The target is the DNA primase/nucleoside triphosphatase C-terminal domain-containing protein.

Target sequence, possibly a single domain: MANSQIDLFLQEATYLDEAPEPGMSRDRLYGLYTSWCFINQQSPGPESKFWAAMKHRINPKKNSLRMKGPAAADYIVSTYPDLL

Starting binder, a nanobody numbered sequentially along its chain: EVQLVESGGGLVQPGGSLRLSCAASGFTFSSYHMSWVRQAPGKGLEWIGVIWDDGGTDYNPSLKSLVTISRDNSKNTLYLQMNSLRAEDTATYYCARMPKTVTERPARLGGIWGQGTTVTVSS

Co-folded model of the target and the binder:
């Protein structure tokens, strides 16, 4: 399978947690994806195109994904430019 | 004016616990996602977690077993409970207000955060 932008995003920025709590919402997954694109110097696709690709990989309404790594840090920390 | 003021830092022994507070003012606190981050001396920023406006949480997986984020919207206050503290948890801890939507990414120069509160874990 060729590595696509979406597959690399899922590999680097997410992990599966089979805890009973729900996974990340649609809006939060797209936000995390835009951060992943930013730190990898790539342009994010529009939300509709992102979800057209994602629906082949996960159920957007019921998933077990959590965020991790540098993309999660950027998603959370991008409001602190002066701390670095 | 919008302000966030962290408190509760101090000296604590390894294995101890500490609860940090973040007092928010100047905005509708209950409408915003809030987060905690930290910076150890000489290191970059490390995210701790976020509490969303609906009360859900997401944590840095390396810290998930040691921390709990909560909020009290009636007191405009964000909390960070830390347990089983270790020397590597020595850092300055900051709270932050996040945007509500992904389509409004904050400028990297912008954002609302406090001045931080320092936690030192030492025997």
């Amino acid at each position: 399978m060729a590595n696509s932008q979406i597959d690399l995003f899922l590999q680097e920025a997410t992990y599966l947690d089979e805890a009973p709590e729900p996974g990340m919402s649609r809006d939060r997954l797209y936000g995390l994806y835009t951060s992943w694109c930013f730190i990898n110097q790539q342009s994010p696709g529009p939300e509709s195109k992102f979800w057209a690709a994602m629906k082949h990989r996960i159920n957007p309404k019921k998933n077990s994904l959590r965020m991790k790594g540098p993309a999660a840090a950027d998603y959370i920390v991008s409001t602190y430019p002066d701390l670095l | 004016e919008v302000q966030l003021v962290e408190s509760g830092g101090g000296l604590v022994q390894p294995g101890g616990s500490l609860r940090l507070s973040c007092a928010a003012s100047g905005f509708t606190f209950s409408s915003y996602h809030m987060s905690w981050v930290r910076q150890a001396p000489g290191k970059g920023l490390e995210w701790i977690g976020v509490i969303w406006d609906d009360g859900g949480t997401d944590y840095n997986p390396s810290l998930k077993s040691l921390v709990t984020i909560s909020r009290d919207n009636s007191k405009n206050t964000l909390y960070l409970q830390m347990n089983s503290l270790r020397a590597e948890d020595t850092a300055t801890y900051y709270c932050a207000r996040m945007p509500k939507t992904v389509t409004e990414r904050p400028a990297r120069l912008g954002g609302i955060w406090g001045q931080g509160t320092t936690v030192t874990v030492s025997s």

Nothing here is measured in the laboratory; all structures and binding effects are computed predictions.

Trial 1. What is the effect of Asp58Val + Val102Lys + Leu109Asp + Gly110Trp on binding?

Result: Negative. Predicted binding falls far below that of the starting design, which remains the running best. Before the replacements, binder Val102 rests against target Asp27, Tyr30 and Gly31, while the other three positions make little or no contact. The variant cannot be placed reliably on the target. Putting tryptophan in place of Gly110, beside target Ser78, might crowd the binder's CDR3 loop, but no single replacement can be blamed.

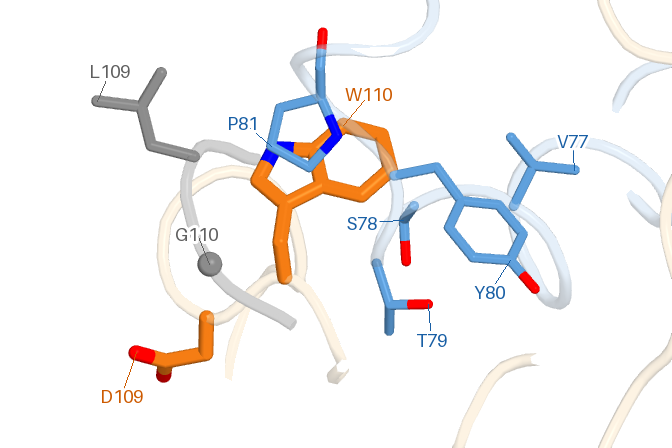
Gly110Trp and Leu109Asp are overlaid on the earlier pose near target Val77 to Pro81, with old side chains gray, new ones orange and target residues blue. These views use one predicted model apiece and draw its polar contacts as dashes; only those that persist from model to model count as bonds in the text.

Trial 2. Does Trp52Phe + Pro106Leu reduce how well the binder holds onto the target?

Result: Yes, the predicted hold is much weaker than the running best's. Binder Trp52, in CDR2, lies against target Arg28 and Tyr75, whereas Pro106 has no lasting contact. Phenylalanine offers a smaller ring, and removing proline frees the backbone. Either could matter, but the variant has no dependable pose to inspect.

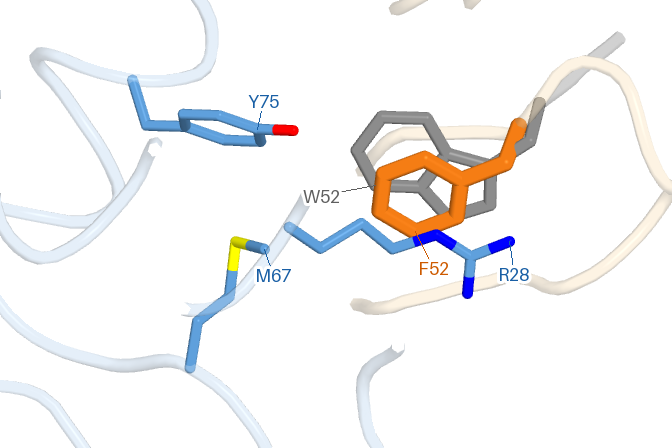
Trp52Phe is shown with target Arg28, Met67 and Tyr75.

Trial 3. What does Trp52Tyr + Leu109Arg do to the binder's affinity for the target?

Result: It lowers predicted affinity sharply. Tyrosine keeps an aromatic ring at the position facing target Arg28 and Tyr75 but adds a hydroxyl. Arginine brings a charge to binder position 109, where leucine has no regular partner. No convincing complex emerges, so the contacts leave the loss unexplained.

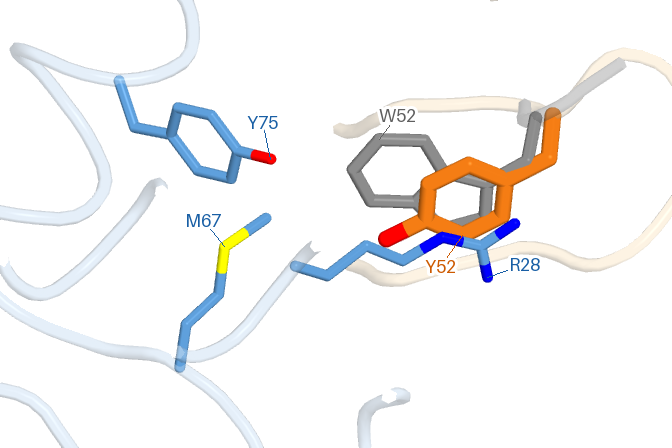
Trp52Tyr is overlaid on the earlier pose beside target Arg28, Met67 and Tyr75.

Trial 4. How would you describe the impact of Trp52Phe + Ala107Ser on binding?

Result: Strongly negative, by prediction. The ring facing target Arg28 and Tyr75 shrinks again, and binder Ala107, which has no consistent contact, becomes polar. The variant's placement is uncertain. As in the previous two trials, position 52 changes together with CDR3, so their effects cannot be separated.

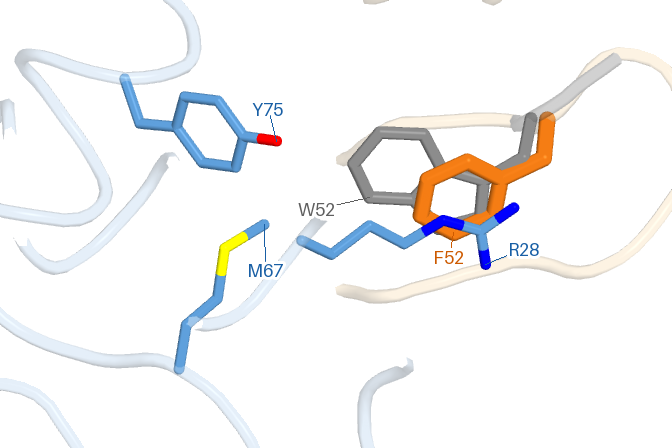
Trp52Phe is laid onto the earlier pose near target Arg28, Met67 and Tyr75.

Trial 5. How does Trp52Phe + Pro99Ala + Thr101Ser + Arg108Pro affect binding?

Result: Negatively, with a large predicted loss. In the running best, binder Arg108 leans on target Phe38 and forms a salt bridge with Asp74. Binder Pro99 only grazes target Thr79, and binder Thr101 has no stable contact. The variant gives no trustworthy pose. Proline cannot supply that salt bridge, and removing one proline while adding another may also reshape CDR3.

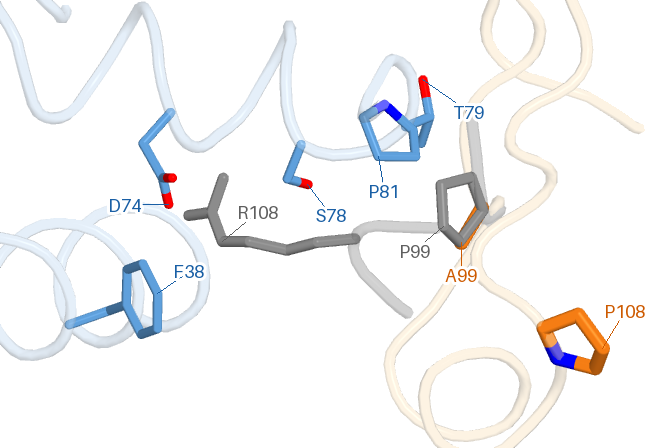
Arg108Pro and Pro99Ala are overlaid on the earlier pose near target Phe38, Asp74 and Thr79.

Trial 6. Does Asp54Tyr + Arg97Gln + Gly110Ile + Gly111Ile loosen the binder's hold?

Result: Yes, the modelled hold is greatly reduced. Tyrosine removes the charge that binder Asp54 uses to pair with target Arg28. The other three original residues brush target Ser78 or Thr79, whose hydroxyls can form no hydrogen bond with an isoleucine side chain. The lost charge or a stiffer loop may contribute, though there is no reliable pose to confirm either.

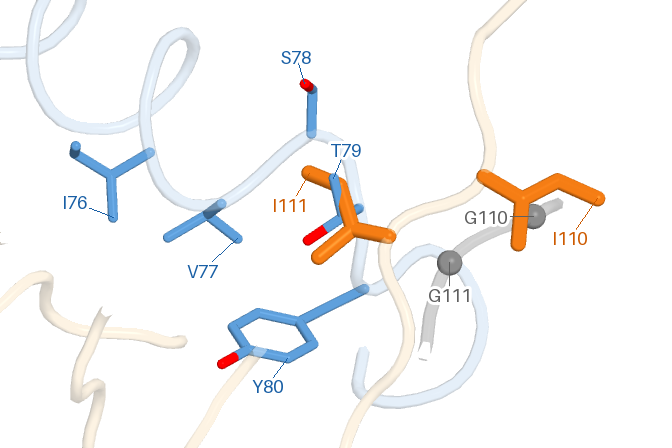
Gly111Ile and Gly110Ile are overlaid on the earlier pose along target Ile76 to Tyr80.

Trial 7. What does Trp52Phe + Arg108Ser do to affinity?

Result: It lowers computed affinity far below the running best's. Serine is too short to copy binder Arg108's contact with target Phe38 and has no charge to offer Asp74. The ring facing target Arg28 and Tyr75 also changes, and with no settled pose the cause stays open.

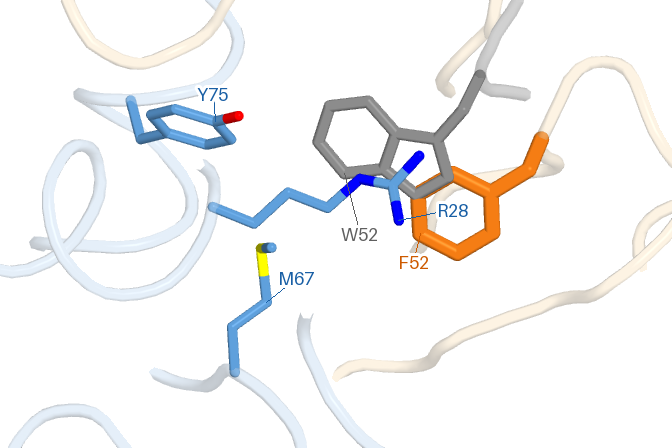
Trp52Phe appears beside target Arg28, Met67 and Tyr75.

Trial 8. How would you describe the impact of Ser35Leu + Asp54Glu + Val102Ile + Arg108Trp?

Result: Very negative, the prediction suggests. Binder Ser35 originally just reaches target Ile76 and Tyr80, and leucine needs more room. Asp54Glu and Val102Ile keep their chemistry but lengthen side chains already touching the target's Asp27 to Gly31 stretch. Arg108Trp removes a charged partner of target Asp74. Added bulk or lost charge could be responsible, but the variant cannot be positioned with confidence.

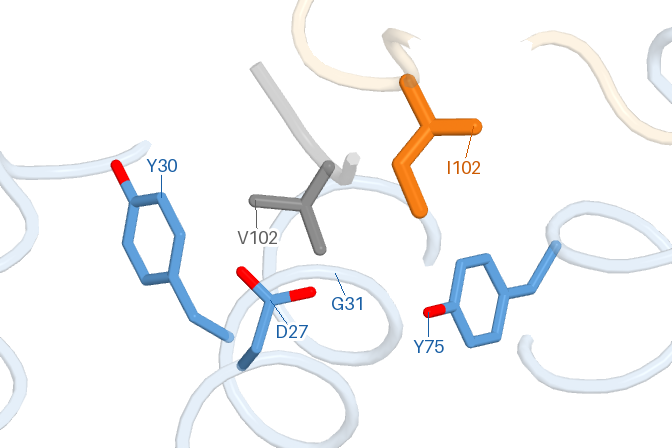
Val102Ile is overlaid on the earlier pose by target Asp27, Tyr30, Gly31 and Tyr75.

Trial 9. What is the effect of Gly56Ala + Val102Pro + Gly111Arg?

Result: Positive. Predicted binding improves, and this variant becomes the running best. Where binder Gly111 only skims target Thr79, Arg111 lies against target Val77 and hydrogen bonds to Ser78 and the backbone of Ile76. Arginine's reach and hydrogen bond donors plausibly suit this spot, where a helix gives way to a loop.

Binder Pro102 keeps valine's contact with target Asp27 but not with Tyr30 or Gly31, and binder Ala56 newly grazes target Arg28. Elsewhere, binder Asp53 gains a salt bridge to target Arg28 and binder Thr103 meets target Tyr30, while binder Arg108 leaves target Phe38 and Asp74. The credit belongs to the combination.

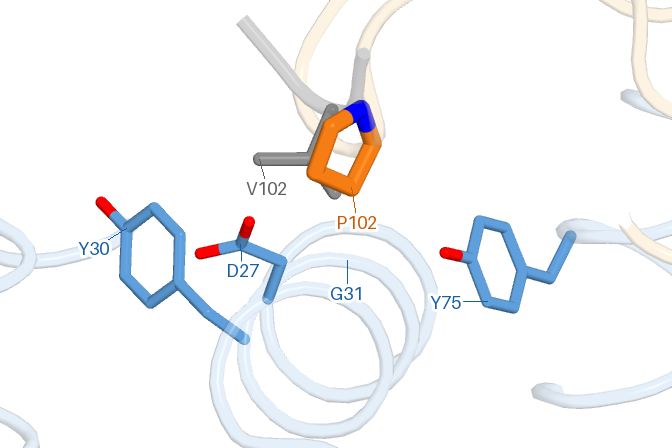
Val102Pro is shown with target Asp27, Tyr30, Gly31 and Tyr75.

Trial 10. Does Thr101Ser + Thr103Lys reduce how well the binder holds on?

Result: No, the predicted hold becomes firmer, and both replacements join the running best. Binder Thr103 rests on target Tyr30, whereas Lys103 forms salt bridges with target Asp27 and Glu47, and its backbone hydrogen bonds to target Thr34. Position 101 has no steady contact before or after, so matching lysine to this acidic patch is the likelier explanation, although it is not tested alone.

Binder Arg108 also gains hydrogen bonds to target Thr34, Ser35 and the Gly31 backbone. Binder Asp53 loses its salt bridge, and binder Arg105 its hydrogen bond to target Ser35.

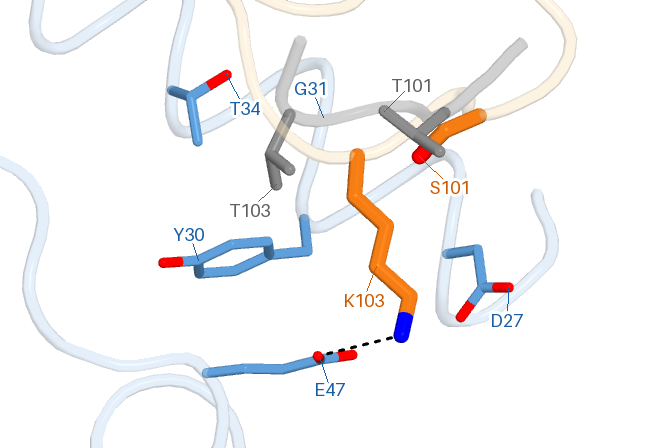
Thr103Lys and Thr101Ser are shown with target Asp27, Tyr30, Thr34 and Glu47.

Trial 11. What does Ser35Arg + Pro102Leu + Glu104Leu + Leu109Phe do to affinity?

Result: It lowers predicted affinity steeply, so the running best stands. Binder Arg35 turns serine's light touch on target Ile76 into close contact and a hydrogen bond to its backbone. Binder Leu102 keeps the backbone hydrogen bond that Pro102 now makes to target Tyr75 and also meets Asp27. Positions 104 and 109 remain marginal. However, binder Lys103 loses its salt bridge to target Asp27, and binder Trp52 leaves target Tyr75. Binder Asp58 trades target Met67 for a salt bridge with Arg28. Losses at unchanged positions may outweigh the gains.

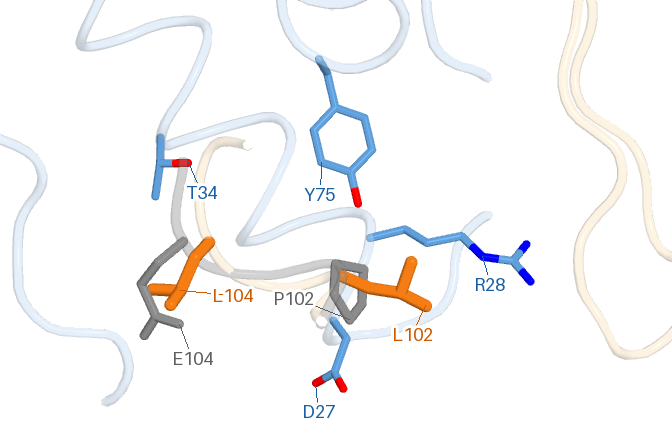
Pro102Leu and Glu104Leu are shown with target Asp27, Arg28, Thr34 and Tyr75.

Trial 12. How would you describe the impact of Asp58Ser + Pro102Ser + Leu109Tyr + Arg111Lys?

Result: Heavily negative, as computed. In the running best, Arg111 hydrogen bonds to target Ser78 and the backbones of Tyr75 and Ile76. Lys111 merely brushes that region, suggesting that arginine's branched head matters beyond its charge. Binder Lys103 also loses close packing with target Asp27 and Glu47 and its bond to Thr34. Binder Ser58 still meets target Met67, and Tyr109 stays peripheral. New hydrogen bonds from binder Ser102 to target Asp27 evidently do not compensate.

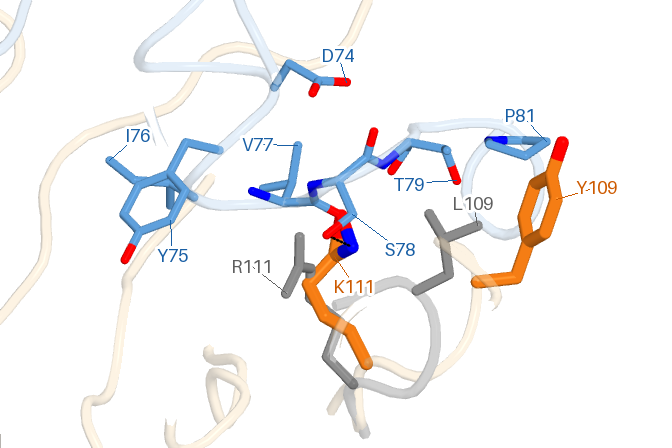
Arg111Lys and Leu109Tyr are shown along target Asp74 to Thr79 and Pro81.

Trial 13. How does Ser35Gly + Asp54Tyr + Tyr59Ser + Arg108Trp affect binding?

Result: Negatively, by a wide predicted margin. Tyrosine cannot keep binder Asp54's salt bridge to target Arg28, and tryptophan is unlikely to reproduce binder Arg108's hydrogen bonds to target Gly31, Thr34 and Ser35. Binder Ser35 and Tyr59 have only glancing contacts to lose. The missing polar partners are a plausible cause, but no clear pose is found.

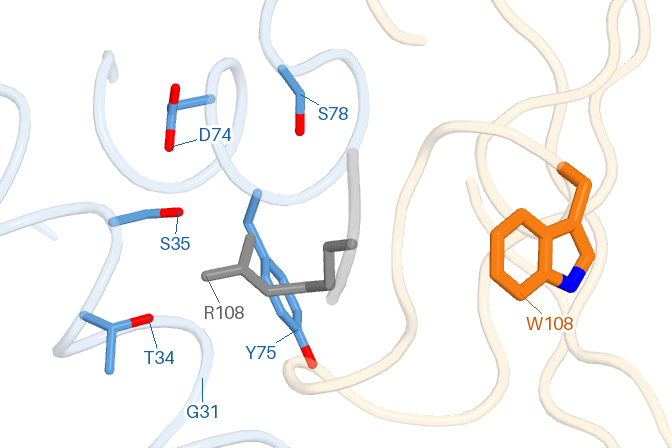
Arg108Trp is overlaid on the earlier pose near target Gly31, Thr34, Ser35 and Tyr75.

Trial 14. Does Phe29Ile + His33Trp + Trp52Phe + Asp58Glu weaken the binder's hold?

Result: No, the modelled hold becomes firmer, making this the running best. Binder Glu58 keeps aspartate's contact with target Met67 and adds a hydrogen bond to its backbone and a salt bridge with target Arg66, probably through its extra length. Binder Trp33 lies against target Tyr75, which histidine does not steadily reach, while binder position 29 stays out of contact.

Binder Phe52 retains target Arg28 and Tyr75, so a replacement seen in several losing variants is acceptable here, perhaps helped by Trp33. The pose also shifts: binder Ser35 bonds to the target Ile76 backbone and binder Asp53 regains target Arg28, while some packing is lost, including binder Met98 on target Ile76. No replacement's share is isolated.

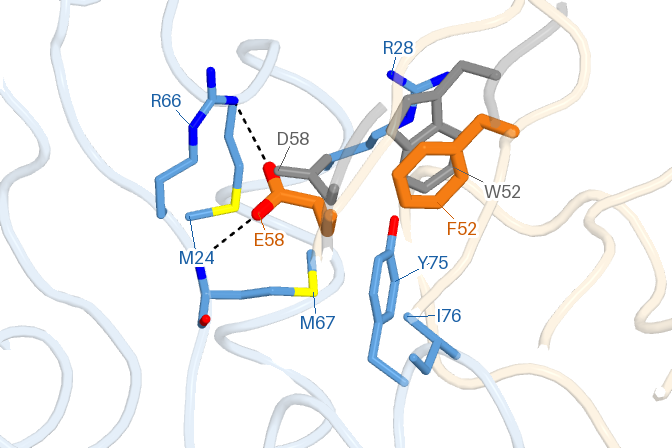
Trp52Phe and Asp58Glu are shown with target Arg28, Arg66, Met67 and Tyr75.

Trial 15. What does Glu58Asp + Ser101Met + Lys103Asn do to affinity?

Result: It lowers expected affinity greatly. Asparagine lacks the charge that binder Lys103 offers target Asp27 and Glu47, and aspartate shortens the reach from position 58 toward target Arg66. Methionine adds bulk where binder Ser101 skims target Tyr75. Weakened charge pairing would fit trials 10 and 14, but the variant has no credible pose to check.

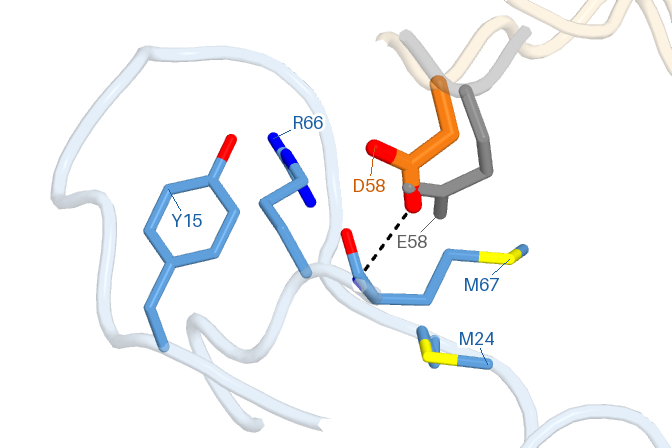
Glu58Asp is shown with target Tyr15, Met24, Arg66 and Met67.

Trial 16. How would you describe the impact of Ser35Lys + Thr57Val?

Result: Strongly negative, by prediction, leaving the running best unchanged. Binder Lys35 keeps serine's hydrogen bond to the target Ile76 backbone and presses against that residue, while Val57 drops threonine's faint contact with target Arg66. Binder Leu45 and Trp47 gain contact with target Val77 as binder Met98 loses it, and binder Asp53 loses its salt bridge to target Arg28. A long, charged side chain beside hydrophobic Ile76 may be costly, which would also fit Ser35Arg.

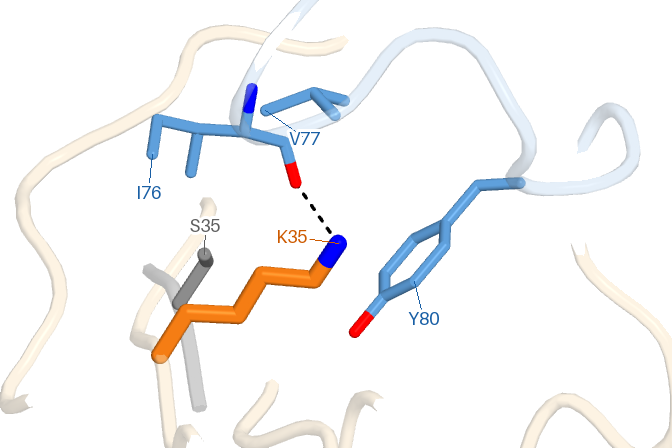
Ser35Lys is shown with target Ile76, Val77 and Tyr80.

The overall best is the design from trial 14, predicted to bind far better than the start and with a confidently modelled interface. It carries Phe29Ile + His33Trp + Trp52Phe + Gly56Ala + Asp58Glu + Thr101Ser + Val102Pro + Thr103Lys + Gly111Arg.

Final sequence: EVQLVESGGGLVQPGGSLRLSCAASGFTISSYWMSWVRQAPGKGLEWIGVIFDDGATEYNPSLKSLVTISRDNSKNTLYLQMNSLRAEDTATYYCARMPKSPKERPARLGRIWGQGTTVTVSS

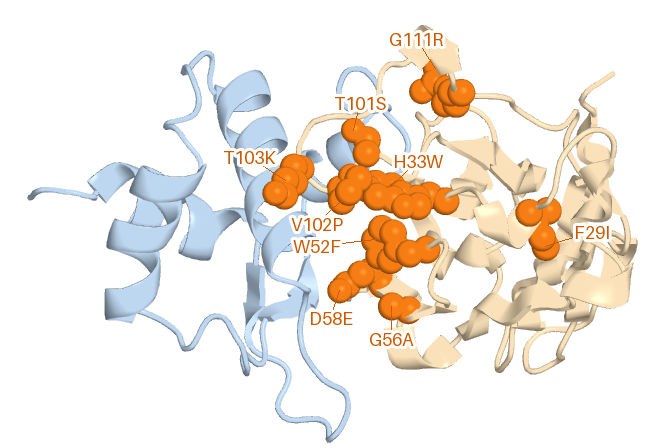
The whole final complex shows the target in pale blue, the binder in pale orange and side chains that differ from the start as orange spheres.

The predictions favor a binder that covers the target's Tyr75 to Val77 stretch with aromatic and hydrophobic side chains: Trp33 and Phe52 on Tyr75, Trp47 and Val50 on Ile76, and Val37 and Met98 on Val77. They also favor hydrogen bonds to the target backbone, from a small serine at binder position 35 and arginines at 108 and 111.

Around that core, they favor matched charges: binder Asp53 and Asp54 for target Arg28, binder Glu58 for target Arg66, binder Lys64 for target Asp17, binder Lys103 for target Asp27 and Glu47, and binder Arg105 for target Asp74.

They disfavor variants that put long side chains at binder position 35, remove the charge at 54 or 103, replace Arg108, or use lysine for Arg111. Because every replacement comes in a combination, each of these preferences is an inference that may depend on its neighbors.